User: The target is bacterial 3-hydroxydecanoyl-[acyl-carrier-protein] dehydratase.

Target sequence: MKIKYEDFKKKTTFSKEEMVALTWGHLIKDPPPEGIPALPAPPLLMVDRVLSVEHTGSRGKIIAETDIHLDDWFFQCHFRHDPVKPGCLGVDAIWQLLGLYISLRGGVGSGRALGAKEVDFFGQIRPHNKVVRYEVSIRRYSHLEQQGVSMVLGDGSVFVDGEQVYQINQAKVGSFLNIRYDDYPLKSQHAIGGVMAVNRMEETI

Starting nanobody, numbered sequentially along the chain: QVQLVESGGGLVQAGGSLRLSCAASGSIDSMFYRGWYRQAPGKQRELVAAIFALGITKYADSVKGRFTLSRDNAKNTVYLQMNSLKPEDTAVYYCNVGLEDSYWGQGTQVTVSS

In silico complex, binder last:
Amino acid sequence: MKIKYEDFKKKTTFSKEEMVALTWGHLIKDPPPEGIPALPAPPLLMVDRVLSVEHTGSRGKIIAETDIHLDDWFFQCHFRHDPVKPGCLGVDAIWQLLGLYISLRGGVGSGRALGAKEVDFFGQIRPHNKVVRYEVSIRRYSHLEQQGVSMVLGDGSVFVDGEQVYQINQAKVGSFLNIRYDDYPLKSQHAIGGVMAVNRMEETI
Amino acid sequence: QVQLVESGGGLVQAGGSLRLSCAASGSIDSMFYRGWYRQAPGKQRELVAAIFALGITKYADSVKGRFTLSRDNAKNTVYLQMNSLKPEDTAVYYCNVGLEDSYWGQGTQVTVSS
Repeated sequence: MKIKYEDFKKKTTFSKEEMVALTWGHLIKDPPPEGIPALPAPPLLMVDRVLSVEHTGSRGKIIAETDIHLDDWFFQCHFRHDPVKPGCLGVDAIWQLLGLYISLRGGVGSGRALGAKEVDFFGQIRPHNKVVRYEVSIRRYSHLEQQGVSMVLGDGSVFVDGEQVYQINQAKVGSFLNIRYDDYPLKSQHAIGGVMAVNRMEETI
Repeated sequence: QVQLVESGGGLVQAGGSLRLSCAASGSIDSMFYRGWYRQAPGKQRELVAAIFALGITKYADSVKGRFTLSRDNAKNTVYLQMNSLKPEDTAVYYCNVGLEDSYWGQGTQVTVSS
């Protein structure tokens, strides 16, 4: 399954299996030592497959899709007797694709969604729908070498079964080298369960 | 269009403190970063400190622990608190804001006498 990092950066399509493998660190066999911006893993991963990736200079485009299933987790809780996919998950899908774009352009570090200027919801994604399509246009990709930061700015259009339902303008994602948290691994009394990997210098909260 | 107004420079003795301010006007609500660069005579402009979205900060190694960057989003202003100043901190300090394009202030002189 694993591919070389140089081949990863040249990929223009991703299958669902490849997307999931990427989220768990199982796609790239020789990743950069700094790491690439991680995508959220299932169930927060909102993209099943990437159909195309293009880039020229600082601009680019991504087309991707996800399937709708009746047993998707959000339909069971959002909302009682009124199942509808949360619009915010469509916004996050655009940020996820922008993060992937940073990785494909050779960006390294920890990824963060940084905002958007405008978000509009024109329609809904409901349980009878079949396929969501994401169309992302990259306005600008920038690498700030001295700061150890890569940034991407783009617009996303979200379609369900051929009809546009969302528009996200000027969505921003960055990747940052050497993010440090002075309070890590501080946790509250309510941080019960789970594993905080990598740190054994814990303060008990 | 973004306009940047810097203030707070001046002459100070070594060991002293100064606080620089940079007030921004115009459409800055979508900026990627705000910060400060400095340039001493005959040297290249260098990063001093920057704050990005989410409050992520970057500092030059030469100023860590002495300089603190902060912001007041309601006033569209960033501050650089400069403590324990040294003669080598003498430079023109420039405010810098990044959006799709990068914007620069006019510069404010900081002079640290020994």

All structures and outcomes here are model predictions, untested by experiment.

What does M31I+A53P do to the binder?

Expert: Predicted binding is stronger, and this design becomes the reference. In CDR1, I31 loses the backbone hydrogen bond that M31 makes to target K172. In CDR2, P53 rests on target L114 just as alanine does, and neighbouring F52 gains target L144. Proline may steady the loop, but the two edits cannot be separated.

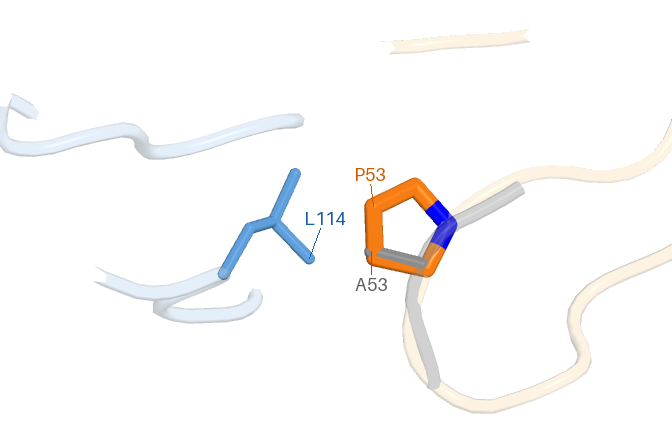
A53P beside target L114, with the old side chain in gray, the new one in orange and the target in blue. The close-ups each come from a single predicted structure, whose polar contacts are dashed; only those that persist from model to model count as bonds in the text.

User: What about I31L+F32L+K58V?

Expert: It ranks worse than the reference. Neither residue at binder position 31 holds a lasting contact. L32 keeps target K172 but loses phenylalanine's packing against L114 and M151, while V58 in CDR2 lacks lysine's hydrogen bond to the target L177 backbone. Either loss could matter.

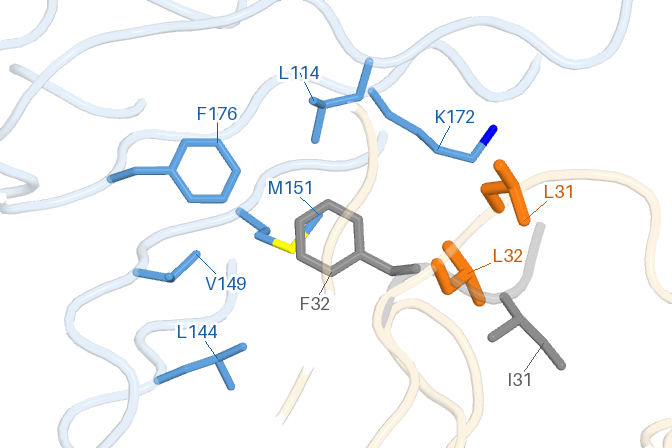
F32L and I31L, with target L114, M151 and K172.

User: And F52W+I56S, in CDR2?

Expert: Predicted affinity decreases sharply. In the reference, F52 lies against target L144, Q147, V149 and F176, and binder I56 also meets F176. The edited binder cannot be placed reliably, so crowding by tryptophan or lost hydrophobic contact from serine is only a guess.

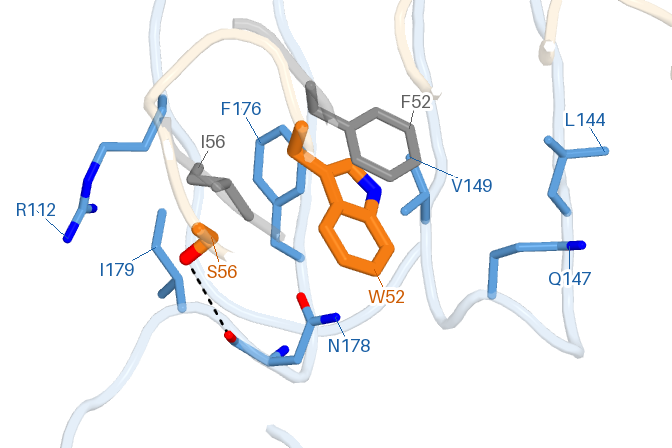
F52W+I56S, with target L144, Q147, V149 and F176.

User: How does F52M fare alone?

Expert: It is predicted to bind more weakly. Its pose is too uncertain to assign new contacts, but a flexible chain may fill this largely hydrophobic patch less well than a flat ring.

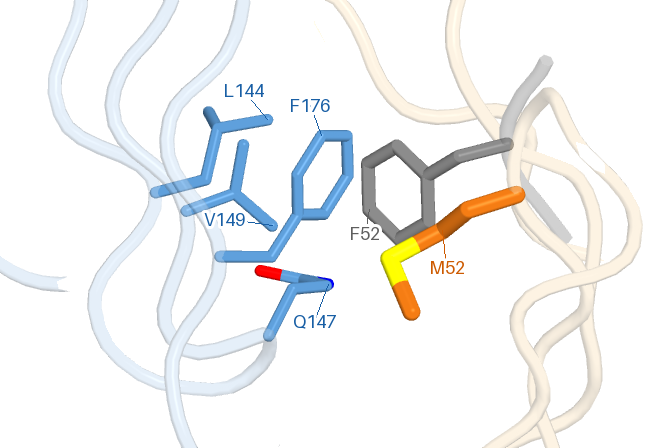
F52M, with target L144, Q147, V149 and F176.

User: What happens with A50S, also in CDR2?

Expert: The modelled interaction gets stronger, so S50 is carried forward. Alanine only grazes target Q147, whereas serine hydrogen-bonds to it. The hydroxyl seems to give that amide a partner while adding little bulk.

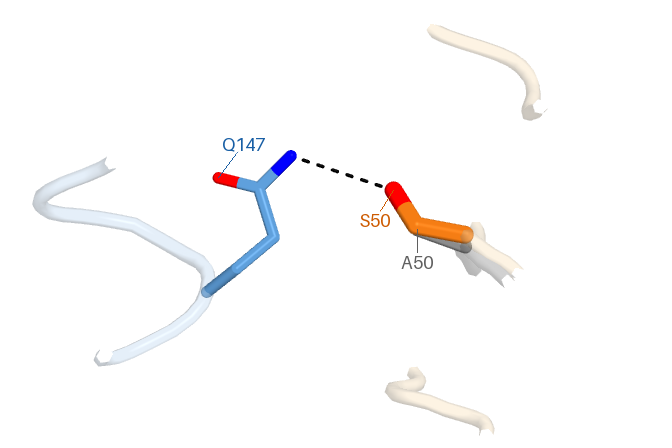
A50S beside target Q147.

User: How about F32G+Y33H+L99I?

Expert: This design ranks worse. G32 gives up the ring's contacts with target L114, M151 and K172. H33 only brushes target L144 and Q147, where tyrosine packs against L144 and M151. In CDR3, I99 sits more closely on the target than leucine, at S142, L144 and M151, but the pose shifts and the CDR1 losses probably outweigh that gain.

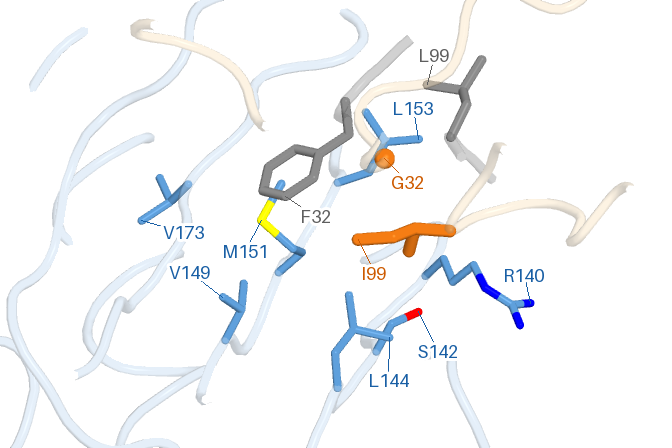
F32G and L99I, with target S142, L144 and M151.

User: What does S50F+E100S do?

Expert: Predicted binding is weaker. F50 cannot make serine's hydrogen bond to target Q147. In CDR3, S100 still hydrogen-bonds to target R140 but loses glutamate's salt bridge to R139. Both edits remove a polar interaction, and either may be responsible.

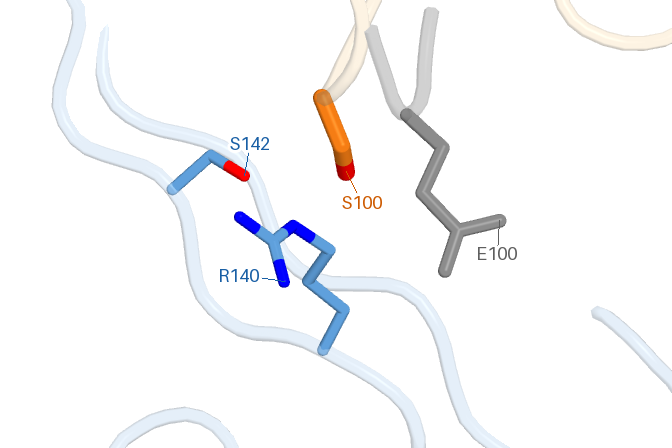
E100S near target R140 and S142, with the old binder laid onto the new pose.

User: And F52L?

Expert: Predicted affinity decreases. Leucine retains target Q147, V149 and F176 but no longer reaches L144, and some CDR1 contacts disappear as others form. Hydrophobicity alone appears insufficient here without the ring's reach and shape.

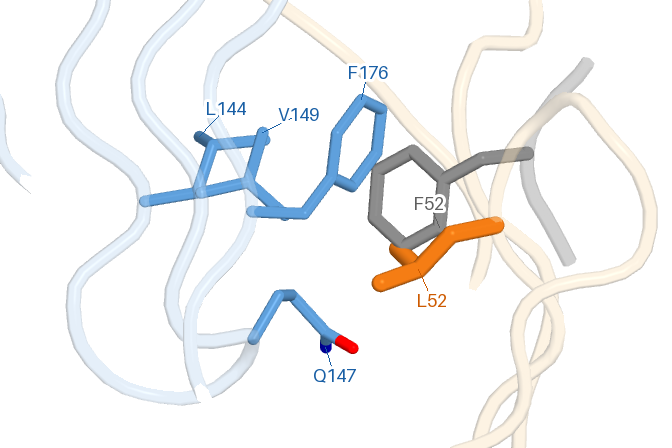
F52L, with target L144, Q147, V149 and F176.

User: What comes of S50Q+F52N?

Expert: It ranks far worse. No dependable pose emerges to explain why. Plausibly, polar asparagine suits F52's hydrophobic patch poorly, and glutamine is too long to reproduce serine's bond to target Q147.

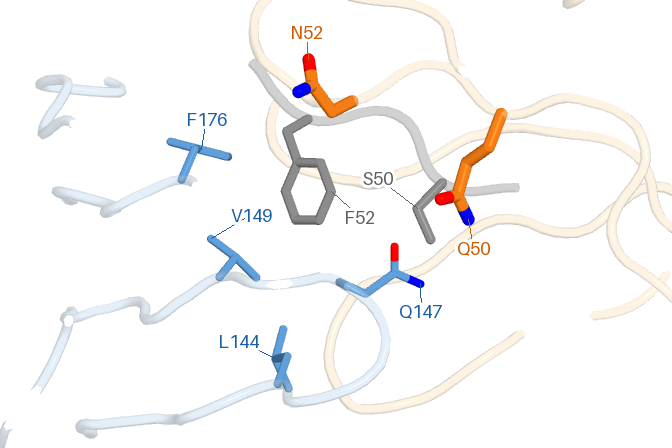
S50Q+F52N, with target L144, Q147, V149 and F176.

User: How does Y33R, in CDR1, compare?

Expert: The modelled interaction gets weaker. Tyrosine covers target L144 and M151, while arginine merely skims Q147. Binder framework residue Y37 also loses its hydrogen bond to Q147. A charged side chain is probably a poor substitute for a ring on this nonpolar surface.

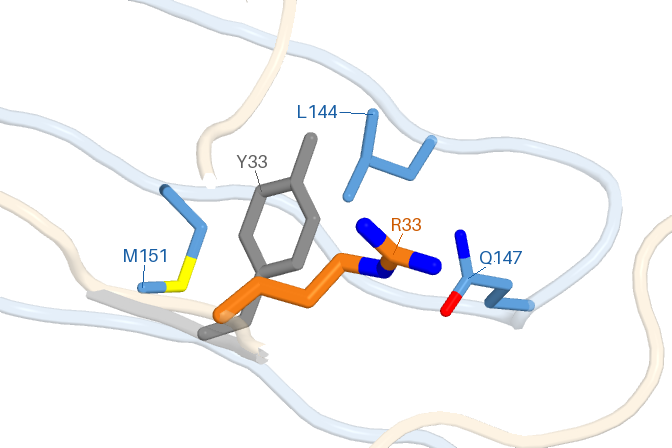
Y33R, with target L144, Q147 and M151.

User: What about L99M+D101E+S102D, in CDR3?

Expert: This design is predicted to bind more tightly and becomes the reference. D102 forms a salt bridge with target R140, where serine has no stable contact. M99, replacing a loosely touching leucine, gains a backbone hydrogen bond to R140 as binder E100 loses its own. Binder position 101 goes from no steady contact to grazing R140. Charge pairing is a plausible cause, though the edits arrive together.

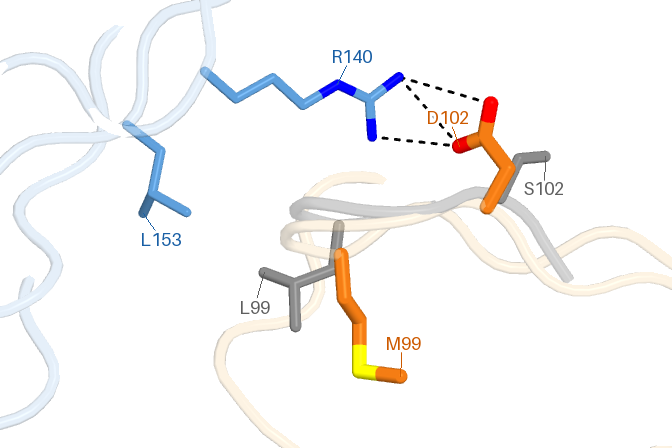
L99M and S102D, with target R140 and L153.

User: What does D102R do?

Expert: Predicted binding is weaker. The salt bridge to target R140 disappears, and the new arginine finds no lasting partner. This supports an acidic residue here, although repulsion between the arginines could add to the cost.

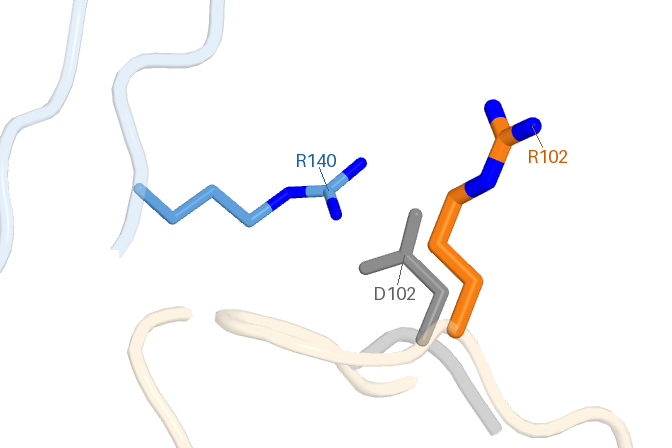
D102R beside target R140.

User: And F32M, in CDR1?

Expert: Predicted affinity increases, and M32 joins the reference. Both side chains contact target M151 and K172, but methionine trades L114 and V173 for R140 and L153. Its flexible, unbranched chain may follow the surface of these strands better than the ring does.

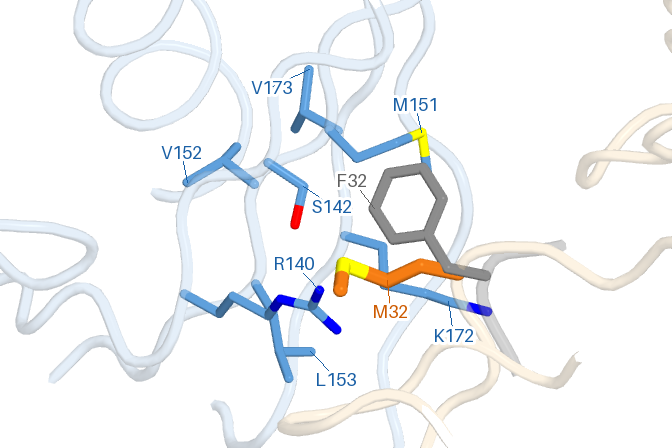
F32M, with target R140, M151, L153, K172 and V173.

User: How does I31R+K58M fare?

Expert: It ranks worse. R31 keeps the backbone hydrogen bond to target K172 that I31 makes in the current reference. M58 still touches target Q147 but loses V149 and the bond to the L177 backbone, having no amino group on its side chain to donate one. Binder D29 also loses its salt bridge to target K117, so the cost could come from either loop.

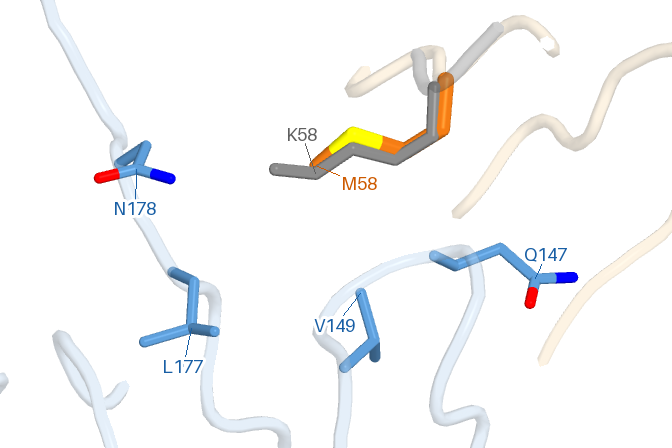
K58M, with target Q147, V149 and L177.

User: What happens with M32F+E101Q+D102W?

Expert: The modelled interaction gets much weaker. F32 keeps target M151 and K172 but lacks methionine's contacts with R140 and L153. Q101 loses a faint touch on R140, and W102 exchanges the salt bridge for packing against target L144. All three edits withdraw from R140, which may explain the size of the drop.

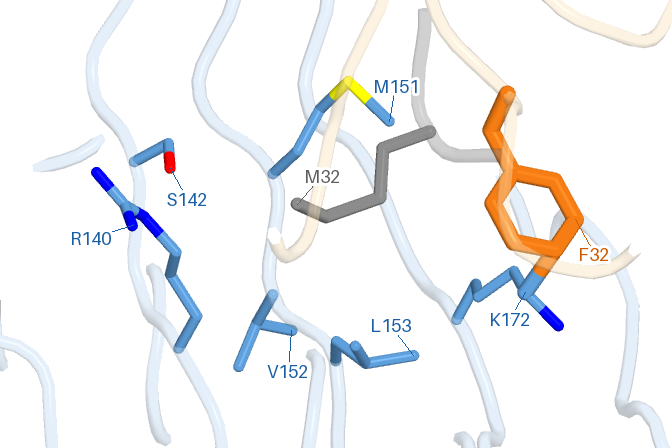
M32F, with target R140, M151, L153 and K172.

User: How about S50A+K58L?

Expert: It is predicted to bind far more weakly. A50 loses the hydrogen bond to target Q147, and L58 keeps Q147 but loses target V149 and the bond to the L177 backbone. Binder Y37 also stops bonding to Q147. This edge of the site seems to need polar partners.

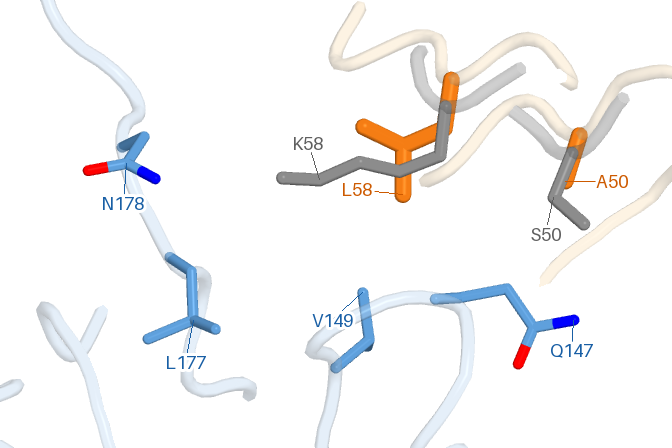
S50A+K58L, with target Q147, V149 and L177.

User: And S50V+F52G+I56N?

Expert: It ranks far worse. The edits remove the hydroxyl that bonds to target Q147, the ring spanning target L144, Q147, V149, M151 and F176, and the isoleucine against F176. Those losses are a likely cause, but the new pose is too uncertain to interpret.

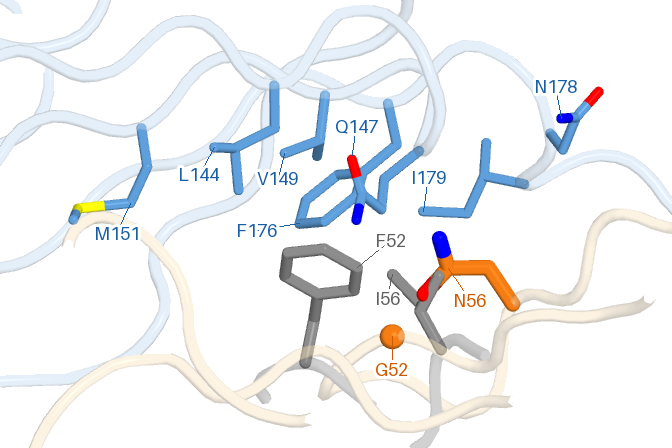
F52G and I56N, with target L144, V149, M151 and F176.

User: Which design is best overall, and what does this target want from a binder?

Expert: The best carries M31I+F32M+A50S+A53P+L99M+D101E+S102D. It ranks far better than the start, and its interface is predicted with confidence.

Final sequence: QVQLVESGGGLVQAGGSLRLSCAASGSIDSIMYRGWYRQAPGKQRELVASIFPLGITKYADSVKGRFTLSRDNAKNTVYLQMNSLKPEDTAVYYCNVGMEEDYWGQGTQVTVSS

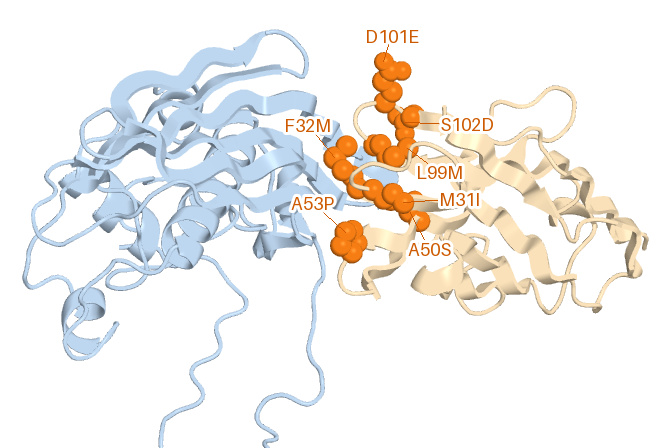
The whole final complex, with the target in pale blue, the binder in pale orange and side chains that differ from the start as orange spheres.

The predictions favor a hydrophobic centre: phenylalanine at binder position 52 against target L144, V149, M151 and F176, tyrosine at 33 against L144, and methionine at 32 across M151 and L153. Single edits support each choice. Binder P53, L54 and I56 extend the packing over target L114 and F176, though their separate contributions are unknown.

Around that centre, they favor matched polar groups: a small hydroxyl at binder position 50 for target Q147, and an acid at 102 for target R140. Binder K58, bonding to the target L177 backbone, and binder E100, pairing with target R59 and R139, also look worth keeping, although that evidence comes from combined edits.

They disfavor replacing the binder's F52, even with leucine or methionine, placing arginine at 33 or 102, and exchanging the hydrogen-bonding side chains at 50 and 58 for nonpolar ones.